Student: Which surface of the target does this binder cover?

Tutor: It covers an exposed strand and the neighboring loops of a phytanoyl-CoA dioxygenase from Actinomycetes. The 70-residue minibinder meets them mainly with its second helix and third strand. Every structure and binding outcome here comes from computation rather than experiment.

Student: The target sequence is: MTAAALARPVRAMLGRDVCVENSFLIIKWPGAEFVVPPHQDGIDDRIELDPARAVSCWVAISDADATSGCLEVVVGSHARYLPFEPESVAGQPGRGRGLTIAHEYVTRMVFDPVPLTAGQAVLFDVRLVHRSHSNTGPMPRIGLNIRYTTPDGFRRGTPTGRSGWMPLALP

The starting binder, our first parent, is: MRELIKKILGNDVILTDDHFKVIDKRVSTMIKDFGYKFIDLEWDRKNRYLYIYFENDLGEKDFIIIPLRL

In silico complex, binder last:
């Protein structure tokens, strides 16, 4: 993945000392159950990012629409971090990804799909609430998630590595 | 790569040729097109995620997440 291919717009937003905090590609198989619960990228049980010093990016490697499990967002939800809890009903508590926004907040939310064609990307505030459903379409859905920060962008937690930031992906 | 994946998954998950074709293409893109080197595999049996870890010459790390609740 070329986090560097997106560096120019991200540097315009955050400055020249911005680094990749986390980067990963994820595959949703056709017909397989895989739900990403409502969450905010800038906070979990290990970290909290300063939203003025961080931004999230999602890149469609393949087409992503409502049938294939595109991102769904809560417009206007970037004002604050919300409480989160372990995902208890259909999933298991996971390694940082088994967390969901607390259910009493989720019941009030309206999620809007953000369909993208291959090669398109969205940049969004690390406080934006988002999720994705399982892929019920016929083709694999492949997305690249990138989270950028400045070196001092952590309110809680620390980056791993020094040069280029070596993100601590789920161990 | 396929043999390494088959070994780490054991009998927990049996992948089809179609699954491997998708995985192989993404791994090849990482290595051949973006200059990453394969580092390691991790099978999170509890959460049923397969992770493939990569690192390039600049020390940047990346990975592929493959959910295997098929």
């Amino acid at each position: 993945m070329t986090a560097a291919a997106l560096a120019r717009p991200v540097r315009a937003m955050l400055g020249r000392d911005v680094c990749v905090e986390n980067s990963f590609l994820i595959i949703k198989w056709p017909g397989a159950e895989f739900v990403v619960p409502p969450h905010q990228d800038g906070i979990d049980d290990r970290i909290e990012l300063d939203p003025a010093r961080a931004v999230s990016c999602w890149v469609a490697i393949s087409d992503a629409d409502a049938t294939s499990g595109c991102l769904e967002v809560v417009v206007g939800s970037h004002a604050r971090y919300l409480p989160f809890e372990p995902e208890s009903v259909a999933g298991q508590p996971g390694r940082g990804r088994g967390l969901t926004i607390a259910h009493e907040y989720v019941t009030r939310m309206v999620f809007d799909p953000v369909p993208l064609t291959a090669g398109q990307a969205v940049l969004f505030d690390v406080r934006l609430v988002h999720r994705s459903h399982s892929n019920t379409g016929p083709m694999p859905r492949i997305g690249l998630n990138i989270r950028y920060t400045t070196p001092d962008g952590f309110r809680r937690g620390t980056p791993t590595g020094r040069s280029g930031w070596m993100p601590l992906a789920l161990p | 790569m396929r043999e390494l994946i088959k070994k780490i998954l054991g009998n927990d998950v049996i992948l089809t040729d179609d699954h491997f074709k998708v995985i192989d293409k993404r791994v090849s893109t990482m290595i051949k097109d973006f200059g990453y080197k394969f580092i390691d595999l991790e099978w999170d049996r509890k959460n049923r995620y397969l992770y493939i870890y990569f690192e390039n010459d600049l020390g940047e790390k990346d990975f592929i997440i493959i959910p295997l609740r098929l």

What does the replacement Y49I in the binder do?

Tutor: Predicted binding is improved, and this mutant becomes the parent. Tyr49, in the second strand, rests against target Phe34, which the smaller isoleucine only grazes. Elsewhere, binder Ile66 gains contact with target Ile27, binder Leu68 meets target Trp29, and binder Arg69 forms a backbone hydrogen bond with target Glu33. Removing the bulky ring may let the binder's tail settle closer.

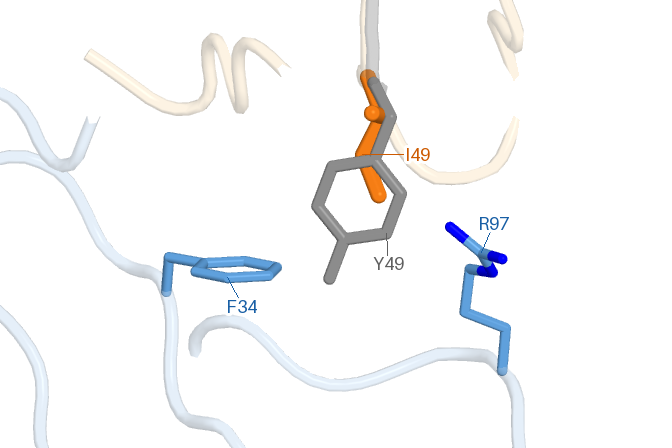
Y49I beside target Phe34 and Arg97, with the old side chain gray, the new one orange and target residues blue. Throughout, dashed lines are the polar contacts of just the one model drawn; a bond that most other predictions lack is treated as absent in the text.

Student: What about F63K, in the third strand?

Tutor: The calculation favors it, so it joins Y49I in the parent. Phe63 touches target Phe24, Arg162 and Ser163. Lysine gives up the latter two, keeps Phe24 and the backbone pairing with target Leu25, and adds a hydrogen bond to target Asn22. Its hydrocarbon stem and polar tip plausibly suit this mixed surface, though the binder also shifts, which may contribute.

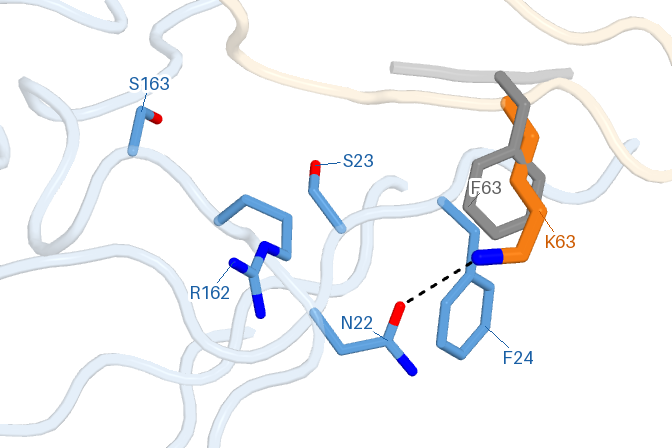
F63K with target Asn22, Ser23, Phe24, Arg162 and Ser163.

Student: And P67I, farther along that strand?

Tutor: It is strongly disfavored by the calculation. Pro67 nestles against target Ile26 and Phe34, and its backbone hydrogen-bonds to target Trp29. With isoleucine, no reliable bound arrangement emerges. Both residues are nonpolar, so proline's compact ring and restricted backbone are probably what matter. The parent stays.

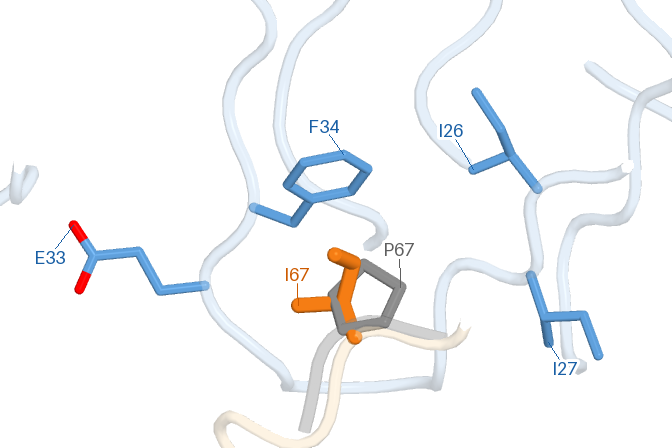
P67I with target Ile26, Ile27, Glu33 and Phe34.

Student: How does K46V fare?

Tutor: Predicted binding is essentially unchanged, and the replacement is not kept. Neither lysine nor valine makes a lasting contact with the target from this loop position.

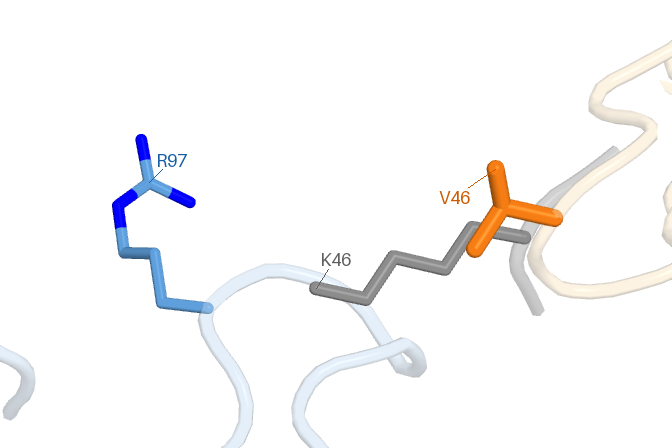
K46V with target Arg97.

Student: What happens with L68P?

Tutor: Predicted binding is sharply reduced. Leu68, just past the third strand, leans on target Trp29, whereas the mutant cannot be placed with confidence. Proline has less reach and no backbone amide hydrogen, so it may both lose that contact and distort the strand's end. Leucine remains.

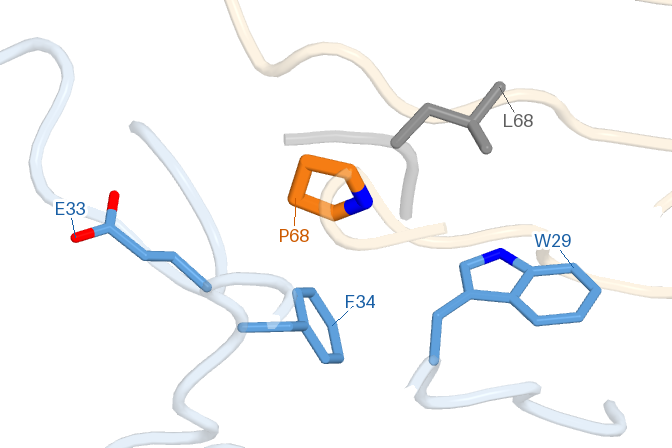
L68P overlaid on the parent's pose, with target Trp29, Glu33 and Phe34.

Student: And R26L, in the second helix?

Tutor: The calculation has no real preference, so the parent keeps arginine. Arg26 lies against target Ile142, and leucine touches both that residue and target Ile27. A nonpolar side chain looks well matched to these isoleucines, yet the added contact brings no evident benefit.

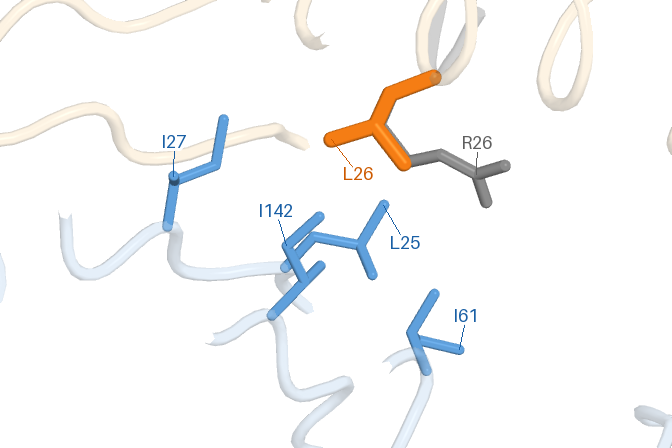
R26L with target Leu25, Ile27, Ile61 and Ile142.

Student: What does I66R do?

Tutor: This mutant is heavily disfavored by the calculation and is dropped. Ile66, in the third strand, sits against target Ile27 and Trp29. Arginine leaves the binder without a dependable placement, probably because a long, charged side chain is costly to bury in that hydrophobic patch.

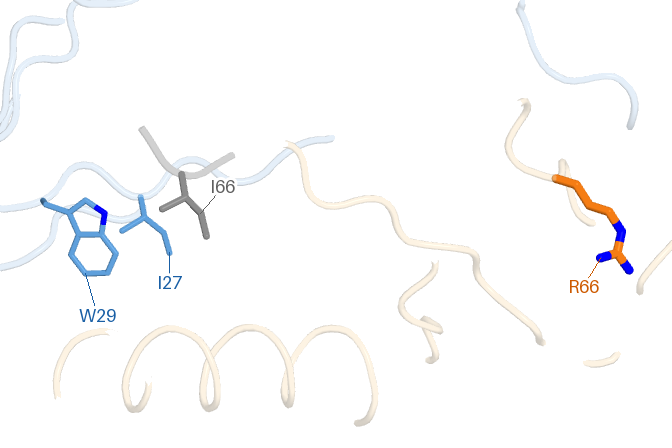
I66R overlaid on the parent's pose, with target Ile27 and Trp29.

Student: How about H19S?

Tutor: Predicted binding is greatly reduced, so histidine stays. Both residues touch target Trp29 from the second helix, but in the mutant, binder Pro67 loses its backbone hydrogen bond to that tryptophan. The larger histidine ring may help hold the geometry this bond needs.

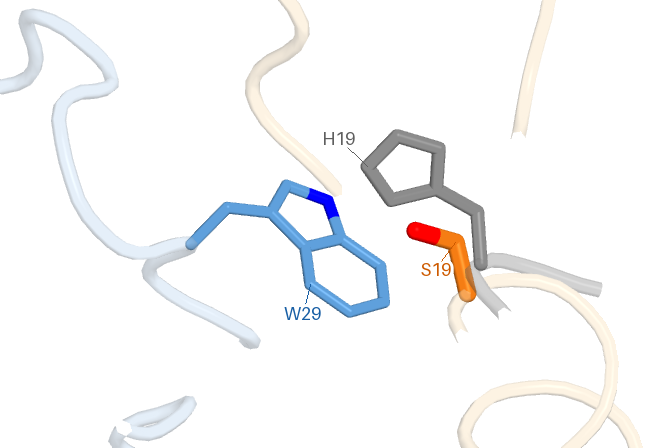
H19S with target Trp29.

Student: And T29V, in the same helix?

Tutor: It leaves predicted binding about level and is not carried forward. Neither threonine nor valine contacts the target steadily in this comparison. Binder Leu68 loses its contact with target Trp29 at little apparent cost, which suggests that L68P suffers from more than the loss of that contact.

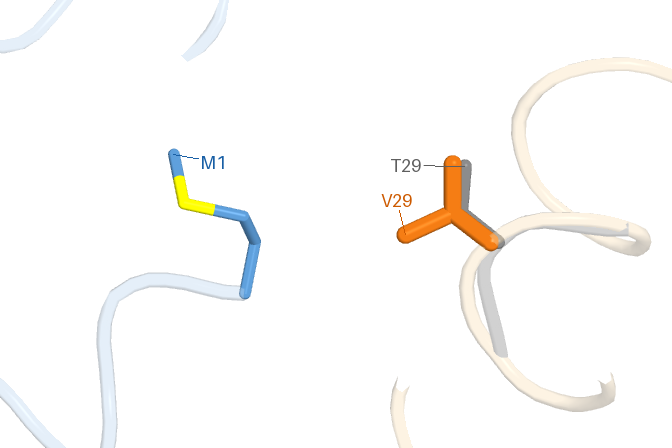
T29V with target Met1.

Student: What does K46H give?

Tutor: The calculation is indifferent, and lysine remains. Histidine, like lysine and valine, finds no stable partner on the target, so this loop position appears tolerant.

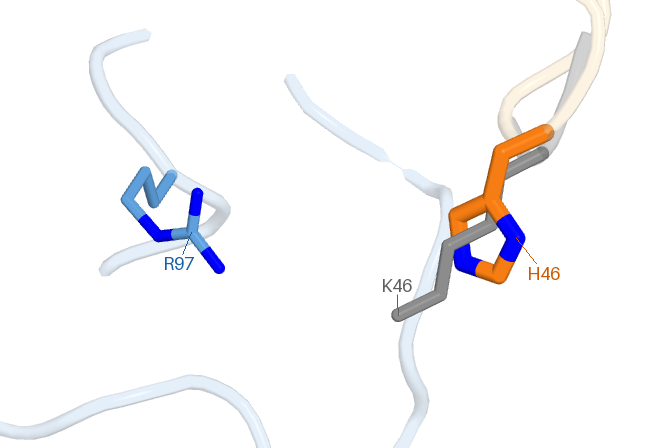
K46H with target Arg97.

Student: What about L58K?

Tutor: Predicted binding is practically unchanged, and the parent stands. Leu58 only brushes target Met166 from a loop, and lysine makes no persistent contact. There seems to be little here to lose.

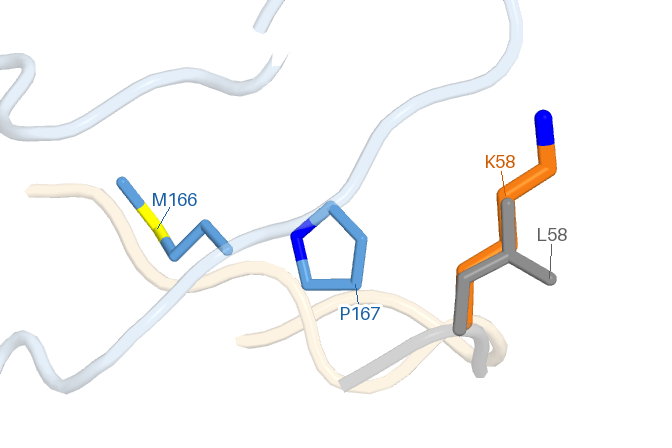
L58K with target Met166 and Pro167.

Student: How does V22K compare?

Tutor: The calculation strongly disfavors it. Val22 presses on target Trp29 from the second helix, while the lysine mutant has no trustworthy modelled position. The likely trouble is extra length and charge where a compact, nonpolar side chain fits. Valine is retained.

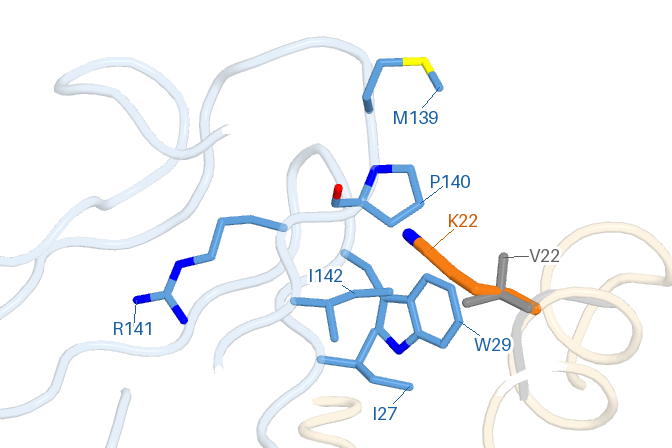
V22K overlaid on the parent's pose, with target residues including Ile27, Trp29, Pro140 and Ile142.

Student: And R26G?

Tutor: Predicted binding is improved, and the parent now carries R26G/Y49I/F63K. Arginine's contact with target Ile142 goes, and glycine only skims target Leu25. The binder repositions, bringing its Val22 against target Ile27, Pro140 and Ile142. In exchange, binder Ile64 and Pro67 lose contact with target Ile27 and Ile26, respectively, and binder Arg69 loses its backbone bond to target Glu33.

Glycine usually destabilizes helices, but here it may make room for a closer fit. Since leucine also removes the charge and makes little difference, reduced bulk is the likelier explanation.

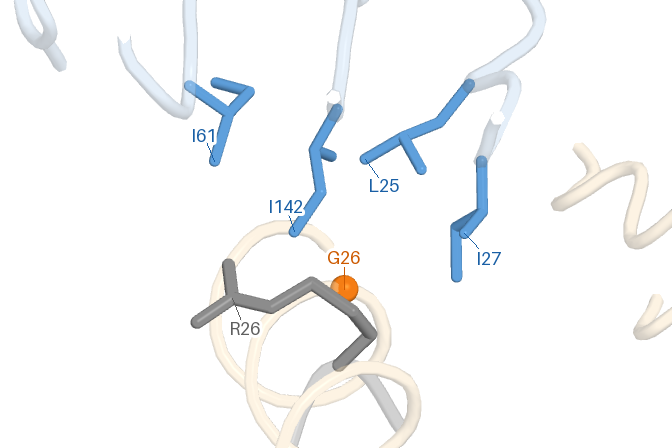
R26G with target Leu25, Ile27, Ile61 and Ile142.

Student: What happens next door, with K25L?

Tutor: The calculation rates it about equal to the parent, which stays. Lys25 lies along target Ile61 and Ile142, whereas leucine touches only Ile142. Lysine's hydrocarbon stem probably supplies enough nonpolar surface already.

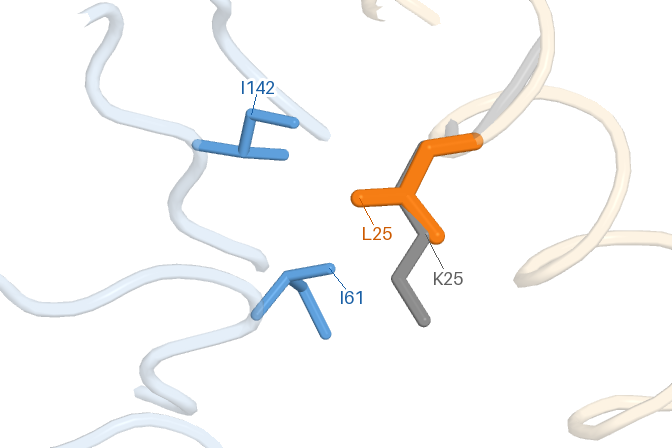
K25L with target Ile61 and Ile142.

Student: And K63R?

Tutor: Predicted binding holds roughly steady, so lysine is kept. Both residues contact target Phe24 and pair with the backbone of target Leu25. Arginine adds hydrogen bonds to target Asn22 and the backbone of target Ser23, both of which Lys63 lacks in this parent. Such bonds may do little more than replace bonds to water.

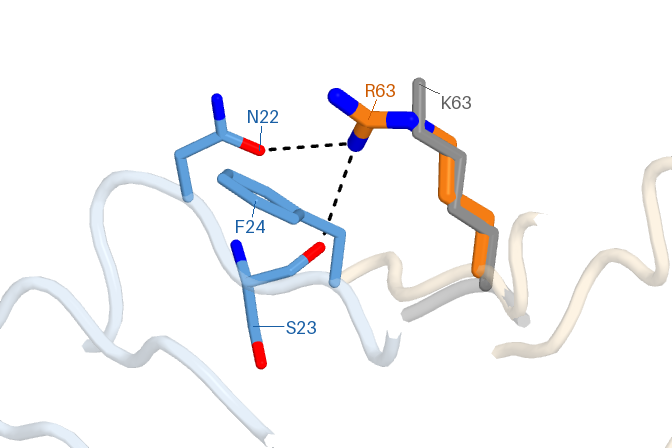
K63R with target Asn22, Ser23 and Phe24.

Student: What does I23D do?

Tutor: It is disfavored by a wide margin in the calculation and is set aside. Ile23, in the second helix, rests on target Trp29. With aspartate, no convincing complex is predicted, plausibly because a short, charged group replaces hydrophobic cover for the ring.

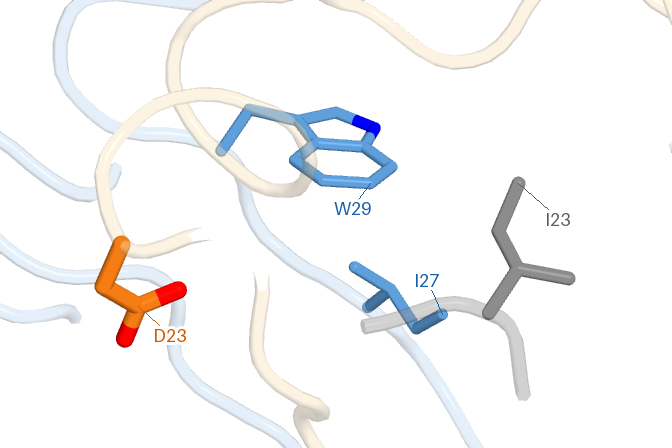
I23D overlaid on the parent's pose, with target Ile27 and Trp29.

Student: Which design comes out best overall?

Tutor: The R26G/Y49I/F63K mutant does. Its predicted binding is greatly improved over the start, and its interface is modelled with confidence.

Its sequence is: MRELIKKILGNDVILTDDHFKVIDKGVSTMIKDFGYKFIDLEWDRKNRILYIYFENDLGEKDKIIIPLRL

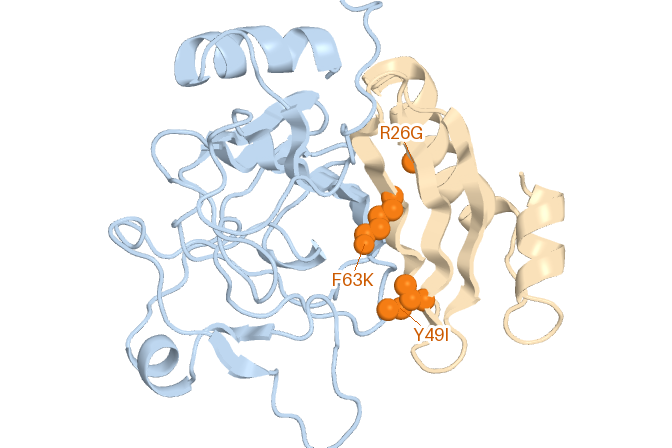
The whole final complex, with the target pale blue, the binder pale orange and side chains that differ from the start as orange spheres.

Student: So what does this target want from a binder?

Tutor: The predictions favor strand pairing joined to a hydrophobic cluster. Binder Lys63 and Ile65 pair with the target backbone across Leu25 and Ile27, with lysine or arginine preferred at binder position 63. Binder His19, Val22, Ile23, Ile66, Leu68 and Leu70 surround target Trp29, while binder Pro67 hydrogen-bonds to it. Keep that histidine, that proline and the nonpolar side chains.

Binder Thr29, Met30 and Phe34 extend the modelled packing, and binder Glu60 and Asp62 add hydrogen bonds, though their contributions to this final fit are untested.

The calculation also favors less bulk at two binder positions, with glycine at 26 and isoleucine at 49, and is indifferent to the replacements tried at loop positions 46 and 58. It disfavors the charged residues tried at 22, 23 and 66, serine at 19, isoleucine at 67 and proline at 68, all positions that engage target Trp29.